# Fitting a minibinder to the thioesterase YigI

The binder covered a patch of YigI, a medium/long-chain acyl-CoA thioesterase from Pseudomonadota, where the end of a helix lay beside a strand and several loops. This surface offered hydrophobic side chains, exposed backbone groups and some charged residues.

Target sequence: MSKQLTLAEMQAMIVQSRFHQLFRPQVLKIAYDPLQLVIKMVMREEFERQPGTKQWHGGAISAIIDTTGCYGLALLAAEPLPTINFRTDYLRPAIGTDLTATATVRQAGRRIGVVDVDVTDDAERLIAVGRACYSINPPLPNT

Starting minibinder, 64 residues: SLDDVSPEDKALFRARFNELIDEGYDDYLPIFRKTRKGMEEAGSDLSYRQAQLLNAALVREHNQ

Predicted structure:
């Protein structure tokens, strides 16, 4: 039986970025068939759409989607890869809740990895969905 | 680091990766899954992380 990544190992990889530390991510689960990464992101007042609303800003939700998708693909790629693009569809307001993002790796073609991300609230309501594309073989330095 | 991976395991991993490419696989996702399974069936003790790094190196070579 091959060893698996621990949640702590994935957690440590994600929080090496000061940007990602803002979300206080908690790796909840790693699955391997299909490749999935589940991360909980804690609500903070800095993420409010307007002060005092406790409503998540759409930009914060989009950042969660890109982060979770990128590290989901890193389950294959061994490292986070650069974002080509992603699309976010906002389905429900997220108010007074933490968010859980689930990345599922769909395909890893020669140049492009494709990841789906679902974002749910603490009541398991679907808040947003995203489709993200990452560069599998980004340009290397001239070396 | 791959320094702890035997030359035999490196060569077998590469051979299995290349077999899948030669069979016409064009998605690194099933390639990674099948190559790992093949190493396990061959009695290899590769960790997930070691397999991940070997596969990523082969992907970079193949995409050259």
């Amino acid at each position: 039986m091959s060893k698996q990544l621990t949640l702590a190992e994935m957690q440590a990889m994600i929080v090496q970025s000061r940007f990602h530390q803002l979300f206080r991510p908690q790796v909840l689960k790693i699955a391997y068939d299909p490749l999935q990464l589940v991360i909980k992101m804690v609500m903070r007042e800095e993420f409010e759409r307007q002060p005092g609303t406790k409503q998540w800003h759409g930009g914060a939700i989009s950042a969660i989607i890109d982060t979770t998708g990128c590290y989901g693909l890193a389950l294959l790629a061994a490292e986070p890869l650069p974002t080509i693009n992603f699309r976010t569809d906002y389905l429900r307001p997220a108010i007074g809740t933490d968010l859980t993002a689930t990345a599922t790796v769909r395909q890893a073609g020669r140049r492009i990895g494709v990841v789906d991300v679902d974002v749910t609230d603490d009541a398991e309501r679907l808040i947003a969905v995203g489709r993200a594309c990452y560069s599998i073989n980004p340009p290397l330095p001239n070396t | 680091s791959l320094d702890d991976v035997s030359p035999e395991d490196k060569a077998l991993f590469r051979a299995r990766f290349n077999e899948l490419i030669d069979e016409g696989y064009d998605d690194y996702l099933p390639i990674f899954r099948k190559t790992r399974k093949g190493m396990e069936e061959a009695g290899s003790d590769l960790s997930y992380r070691q397999a991940q790094l070997l596969n990523a190196a082969l992907v970079r070579e193949h995409n050259q």

All structures and binding changes described here were computational predictions, not experimental observations.

At the start, binder D27 and Y28 hydrogen-bonded to the backbone of target A108 in the strand, while L29 and F32 on binder helix 2 rested against target L76. From binder helix 3, Y48, R49 and Q52 bonded to the backbone around the end of the target helix, and H62 and N63 reached the loop containing target R110. Each trial altered the best binder so far, the current lead, and was compared with it.

## Along binder helices 2 and 3

In trial 1, A56V+A57E made the modelled interaction stronger. Binder A56 had only grazed target A77 and A78, whereas valine settled against A77. Position 57 had no steady contact before or after, and binder Q52 lost its packing on target L75. The larger hydrophobic group at 56 plausibly helped, but neither change was tested alone. Both were carried forward.

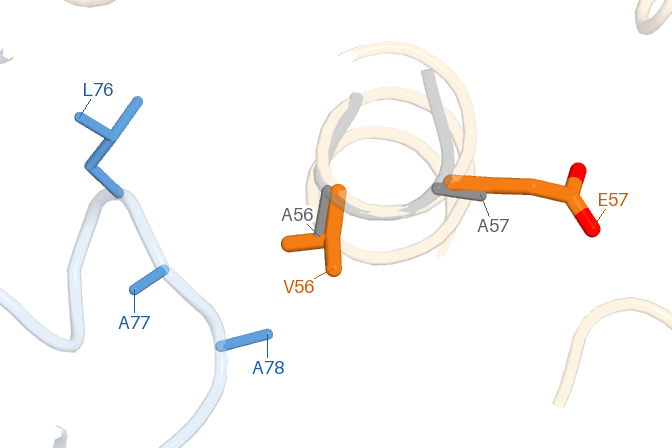
A56V+A57E near target L76, A77 and A78, with old side chains gray, new ones orange and target residues blue. Only one of the repeated predictions is pictured each time, with dashes for its possible hydrogen bonds; the text follows the consensus of the predictions, so the two can differ.

Trial 2 introduced R33Q, and predicted affinity increased. The arginine had merely brushed target D33. Glutamine hydrogen-bonded to the backbone of target Y32 and lay against target L35, suggesting that a shorter, neutral amide fitted this loop better than a long, charged side chain. R33Q joined the current lead.

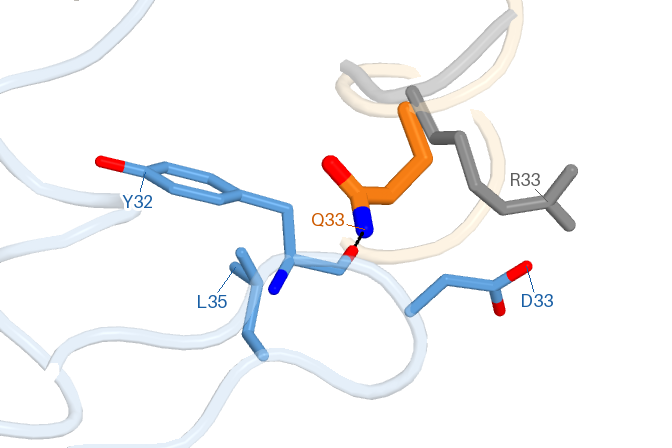
R33Q beside target Y32, D33 and L35.

With L29Y in trial 3, predicted affinity stayed about the same. Leucine had nestled among target L35, L76, V105 and R106. Tyrosine traded L76 for Q107 and added a hydrogen bond to the L35 backbone, while binder Y48 exchanged packing for a backbone bond at target K3. Gains and losses may have cancelled, and L29 stayed.

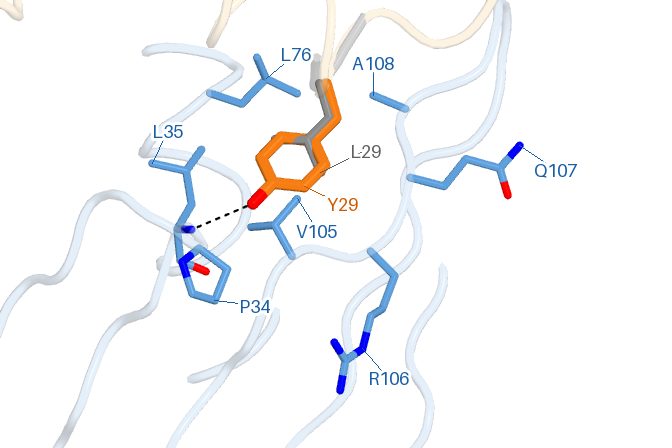
L29Y among target L35, L76, V105, R106 and Q107.

Trial 4, R36Q+S47N, scored below the current lead. Binder position 36 lost a glancing contact with target Y32, and position 47 shifted its faint touch from target S2 to K3. Elsewhere, binder L29 lost packing on target L76 and R106, as did binder Q33 on target L35. These indirect losses may have mattered most, and the pair was dropped.

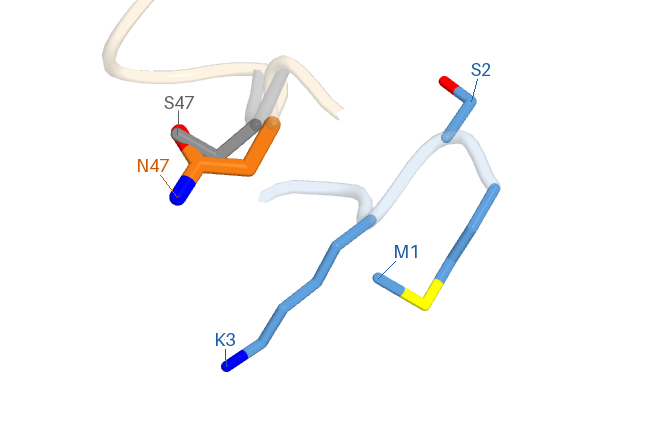
S47N near target M1, S2 and K3.

## Around the target's E79 loop

After L53I+R60H in trial 5, the modelled interface deteriorated sharply. Binder L53 had only skimmed target A78, but R60 had formed a salt bridge with target E79. Histidine is shorter and mostly uncharged at neutral pH, so it probably could not replace that bridge. The variant could not be placed reliably, leaving its contacts unknown, and neither change was kept.

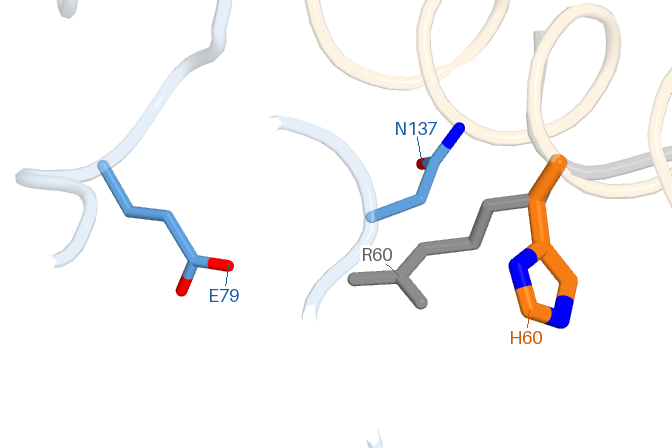
R60H near target E79 and N137, with the variant laid onto the earlier design's pose.

Trial 6, E40A+V56R, was expected to be a stronger binder. Position 56 gave up valine's contact with target A77, and arginine instead lay against target E79 and formed a salt bridge with it. E40A removed a marginal contact with target K3, where binder Y48 switched from packing to a backbone hydrogen bond. The new charge pair was the likeliest explanation, though it was not isolated. Both changes entered the current lead.

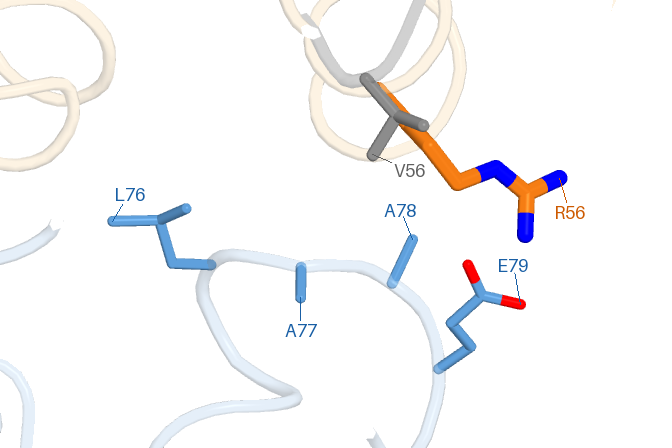
V56R beside target L76, A77, A78 and E79.

## The target strand and neighbouring helix

D27P+K37Q, in trial 7, made the modelled interaction far weaker. Binder D27 had leaned on target Q107 and bonded to the A108 backbone, while binder K37 had scarcely reached target D33. No dependable arrangement emerged for the variant. Proline restricts the backbone and lacks a polar side chain, making it the more likely cause.

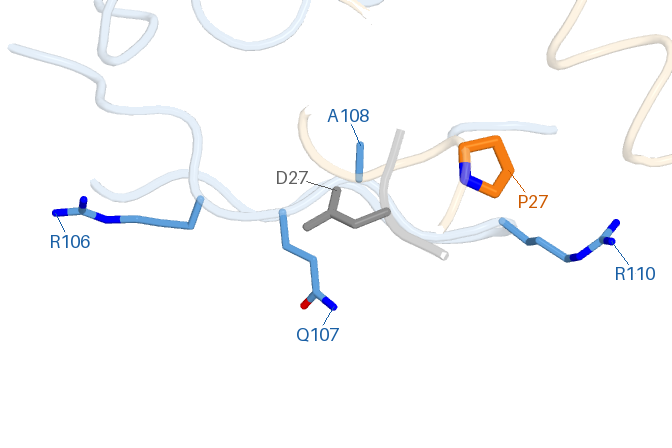
D27P near target R106, Q107, A108 and R110, superimposed on the earlier design's pose.

Trial 8 combined L29F+Q52Y, and predicted affinity decreased steeply. The changes replaced the leucine on the hydrophobic patch and the glutamine bonded to the backbone of target A74 and L75. The new contacts could not be read with confidence. Since position 29 had tolerated tyrosine earlier, suspicion fell more on the bulky ring at 52.

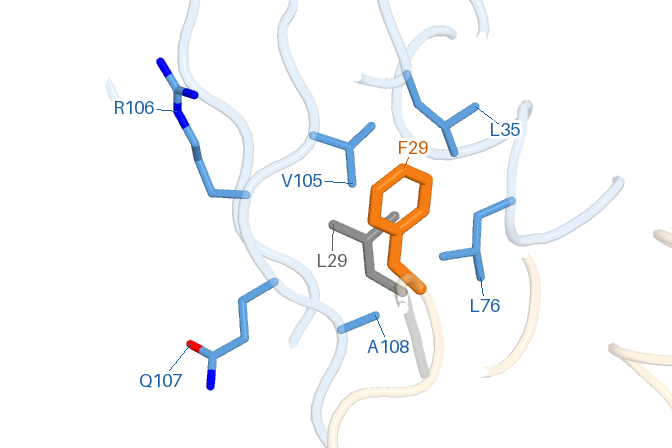
L29F among target L35, L76, V105 and R106, overlaid on the earlier design's pose.

In trial 9, D27E alone scored far below the current lead. Glutamate bonded to target Q107 and touched Q107 and G109, but lost aspartate's bond to the A108 backbone. Its neighbours rearranged too: binder Y28 traded packing on target A108 for R110, and binder L29 gained a backbone bond to target A108 while leaving L76 and R106. Charge was unchanged, so side-chain length appeared to be what mattered.

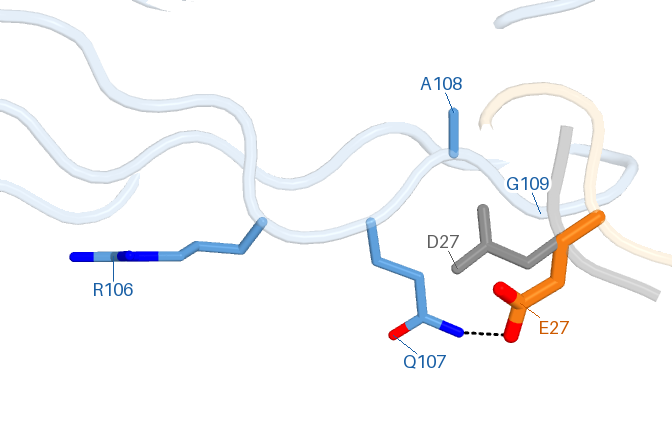
D27E beside target R106, Q107, A108 and G109.

## The target's N-terminal region, helix and strand

Trial 10 brought Q33M+Y48W, and the modelled interface deteriorated greatly. Binder Q33 had bonded to the backbone of target Y32. Binder Y48 had sat among target Q4, L5, Y32 and L75, bonding to the K3 and L75 backbones. Methionine cannot reproduce an amide's hydrogen bonding, and tryptophan needs more room, but without a trustworthy model of the complex the cause remained open.

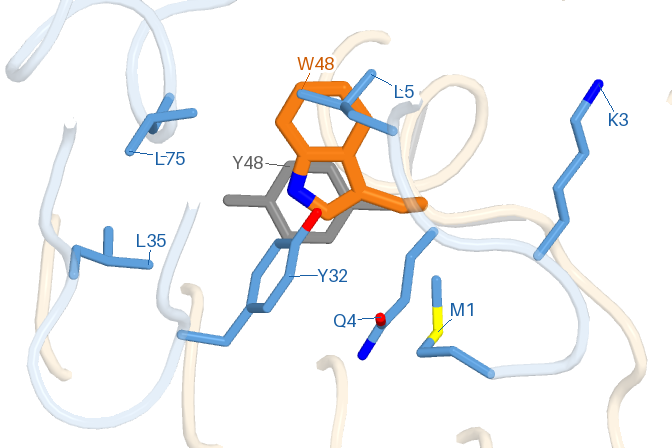
Y48W near target K3, Q4, L5, Y32 and L75, laid onto the earlier design's pose.

With Y48Q+Q52L in trial 11, the design was expected to be a much weaker binder. Of the tyrosine's contacts, Q48 retained only target Y32. Binder L52 touched target Y32 and L75 but made none of glutamine's bonds to the backbone. The binder shifted, bringing its F32 to target Y32 and its R36 to target Y32 and D33. It also lost the links from its Q33, R49 and R56 to target L35, A78 and E79 respectively, the last a salt bridge. Together, Y48 and Q52 seemed to hold helix 3 in position.

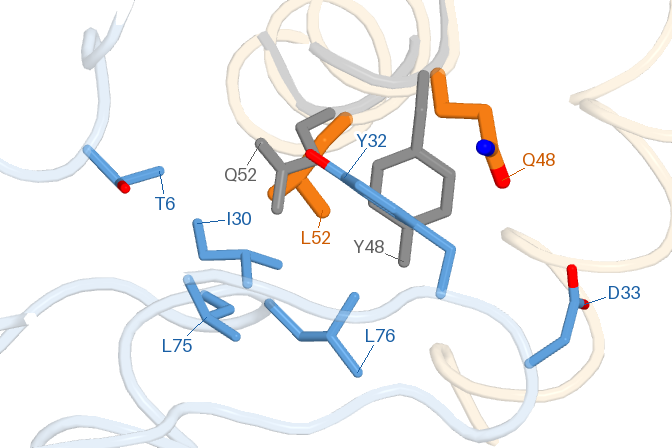
Y48Q+Q52L near target Y32, D33, L75 and L76, with the old binder laid onto the new pose.

For D27I in trial 12, predicted affinity decreased greatly. The variant had no reliable placement. Isoleucine's branched hydrocarbon cannot hydrogen-bond to target A108 as aspartate had, which probably contributed.

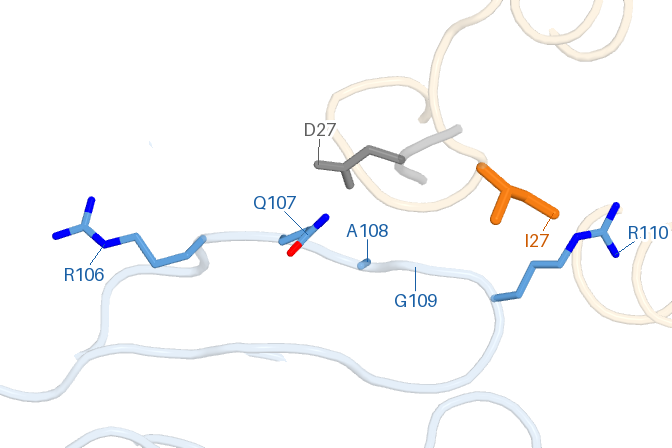
D27I near target Q107, A108 and G109, superimposed on the earlier design's pose.

In trial 13, Y48W+N63S made the modelled interaction weaker. Tryptophan kept the bonds to target K3 and L75 but packed on L35 in place of L75. Serine stayed against target R110 and bonded to N137, losing asparagine's bond to the R110 backbone. Binder Y28 and S47 gained packing, while binder L29 left target R106 and binder Q33 left target L35. Tryptophan could therefore be accommodated, though either change might have caused the decline.

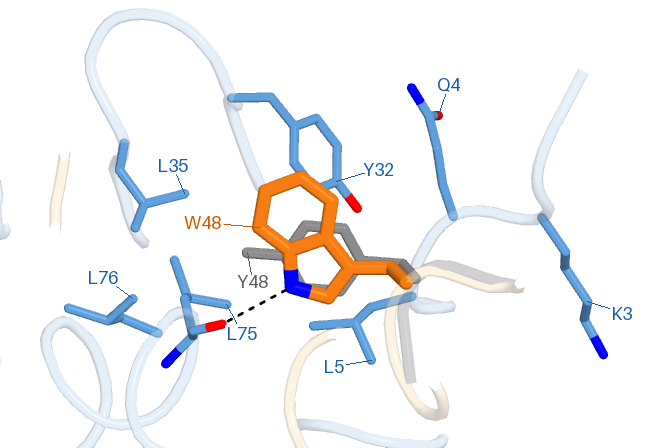
Y48W among target K3, Q4, L5, Y32, L35 and L75.

## The binder's loops and aromatic contacts

Trial 14, D27M+D45Q, scored far below the current lead. No convincing complex was obtained. Binder D45 had only grazed target S2, so removing D27's bond to target A108 was the more plausible cause, consistent with the other replacements there.

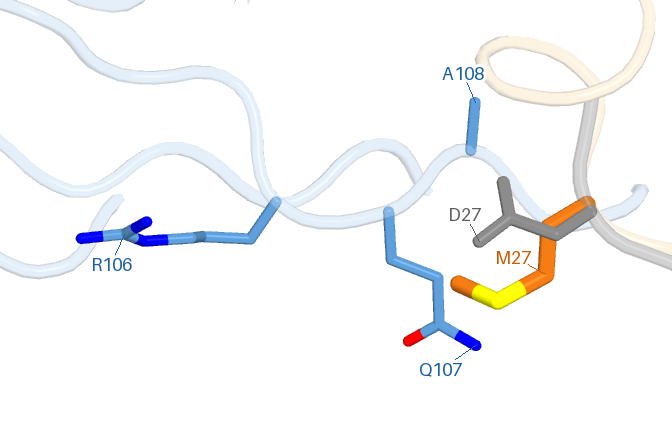
D27M near target R106, Q107 and A108, overlaid on the earlier design's pose.

D45E, in trial 15, left the modelled interaction essentially unchanged. A faint contact with target S2 became an equally faint one with M1, suggesting that this peripheral loop position had room for a longer acid. D45 was retained.

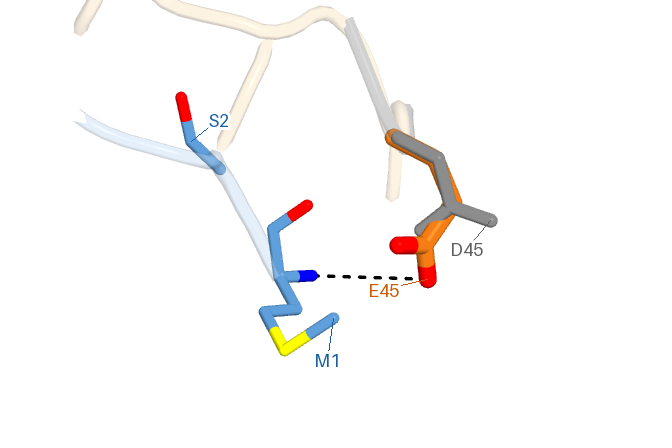
D45E beside target M1 and S2.

In trial 16, F32M+Y48F made the modelled interface deteriorate severely. The changes removed the ring resting on target L76 and the tyrosine hydroxyl that presumably bonded to the target L75 backbone. Either loss could have mattered, and the variant's position was too uncertain to distinguish them.

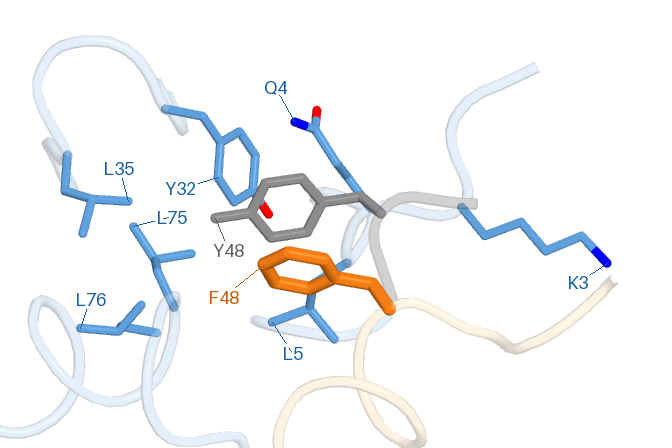
Y48F among target Q4, L5, Y32, L75 and L76.

## The whole interface

The best design came from trial 6 and carried R33Q+E40A+A56R+A57E relative to the start. It was expected to be a far stronger binder than the starting design, and its interface was predicted with confidence.

Final sequence: SLDDVSPEDKALFRARFNELIDEGYDDYLPIFQKTRKGMAEAGSDLSYRQAQLLNRELVREHNQ

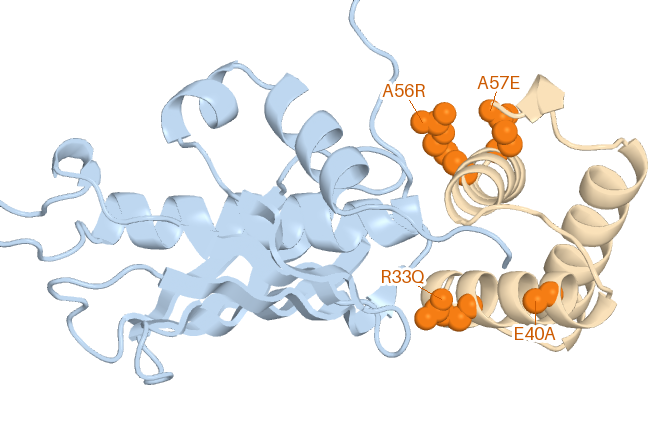
The final complex, with the target pale blue, the binder pale orange and side chains differing from the start as orange spheres.

The predictions favored a binder that hydrogen-bonded to YigI's exposed backbone around a hydrophobic patch. The clearest preference was a short aspartate at binder position 27, beside Y28 on the target strand. Glutamine at 33 suited the target's Y32 loop, while leucine or tyrosine at 29, alongside F32, covered the patch.

On helix 3, where the evidence came from paired changes, the predictions favored tyrosine at 48, amides at 52 and 63, and arginines at 56 and 60 facing target E79. They argued against lengthening D27, making it hydrophobic, or exchanging side chains that bonded to the target backbone for extra bulk or nonpolar surface.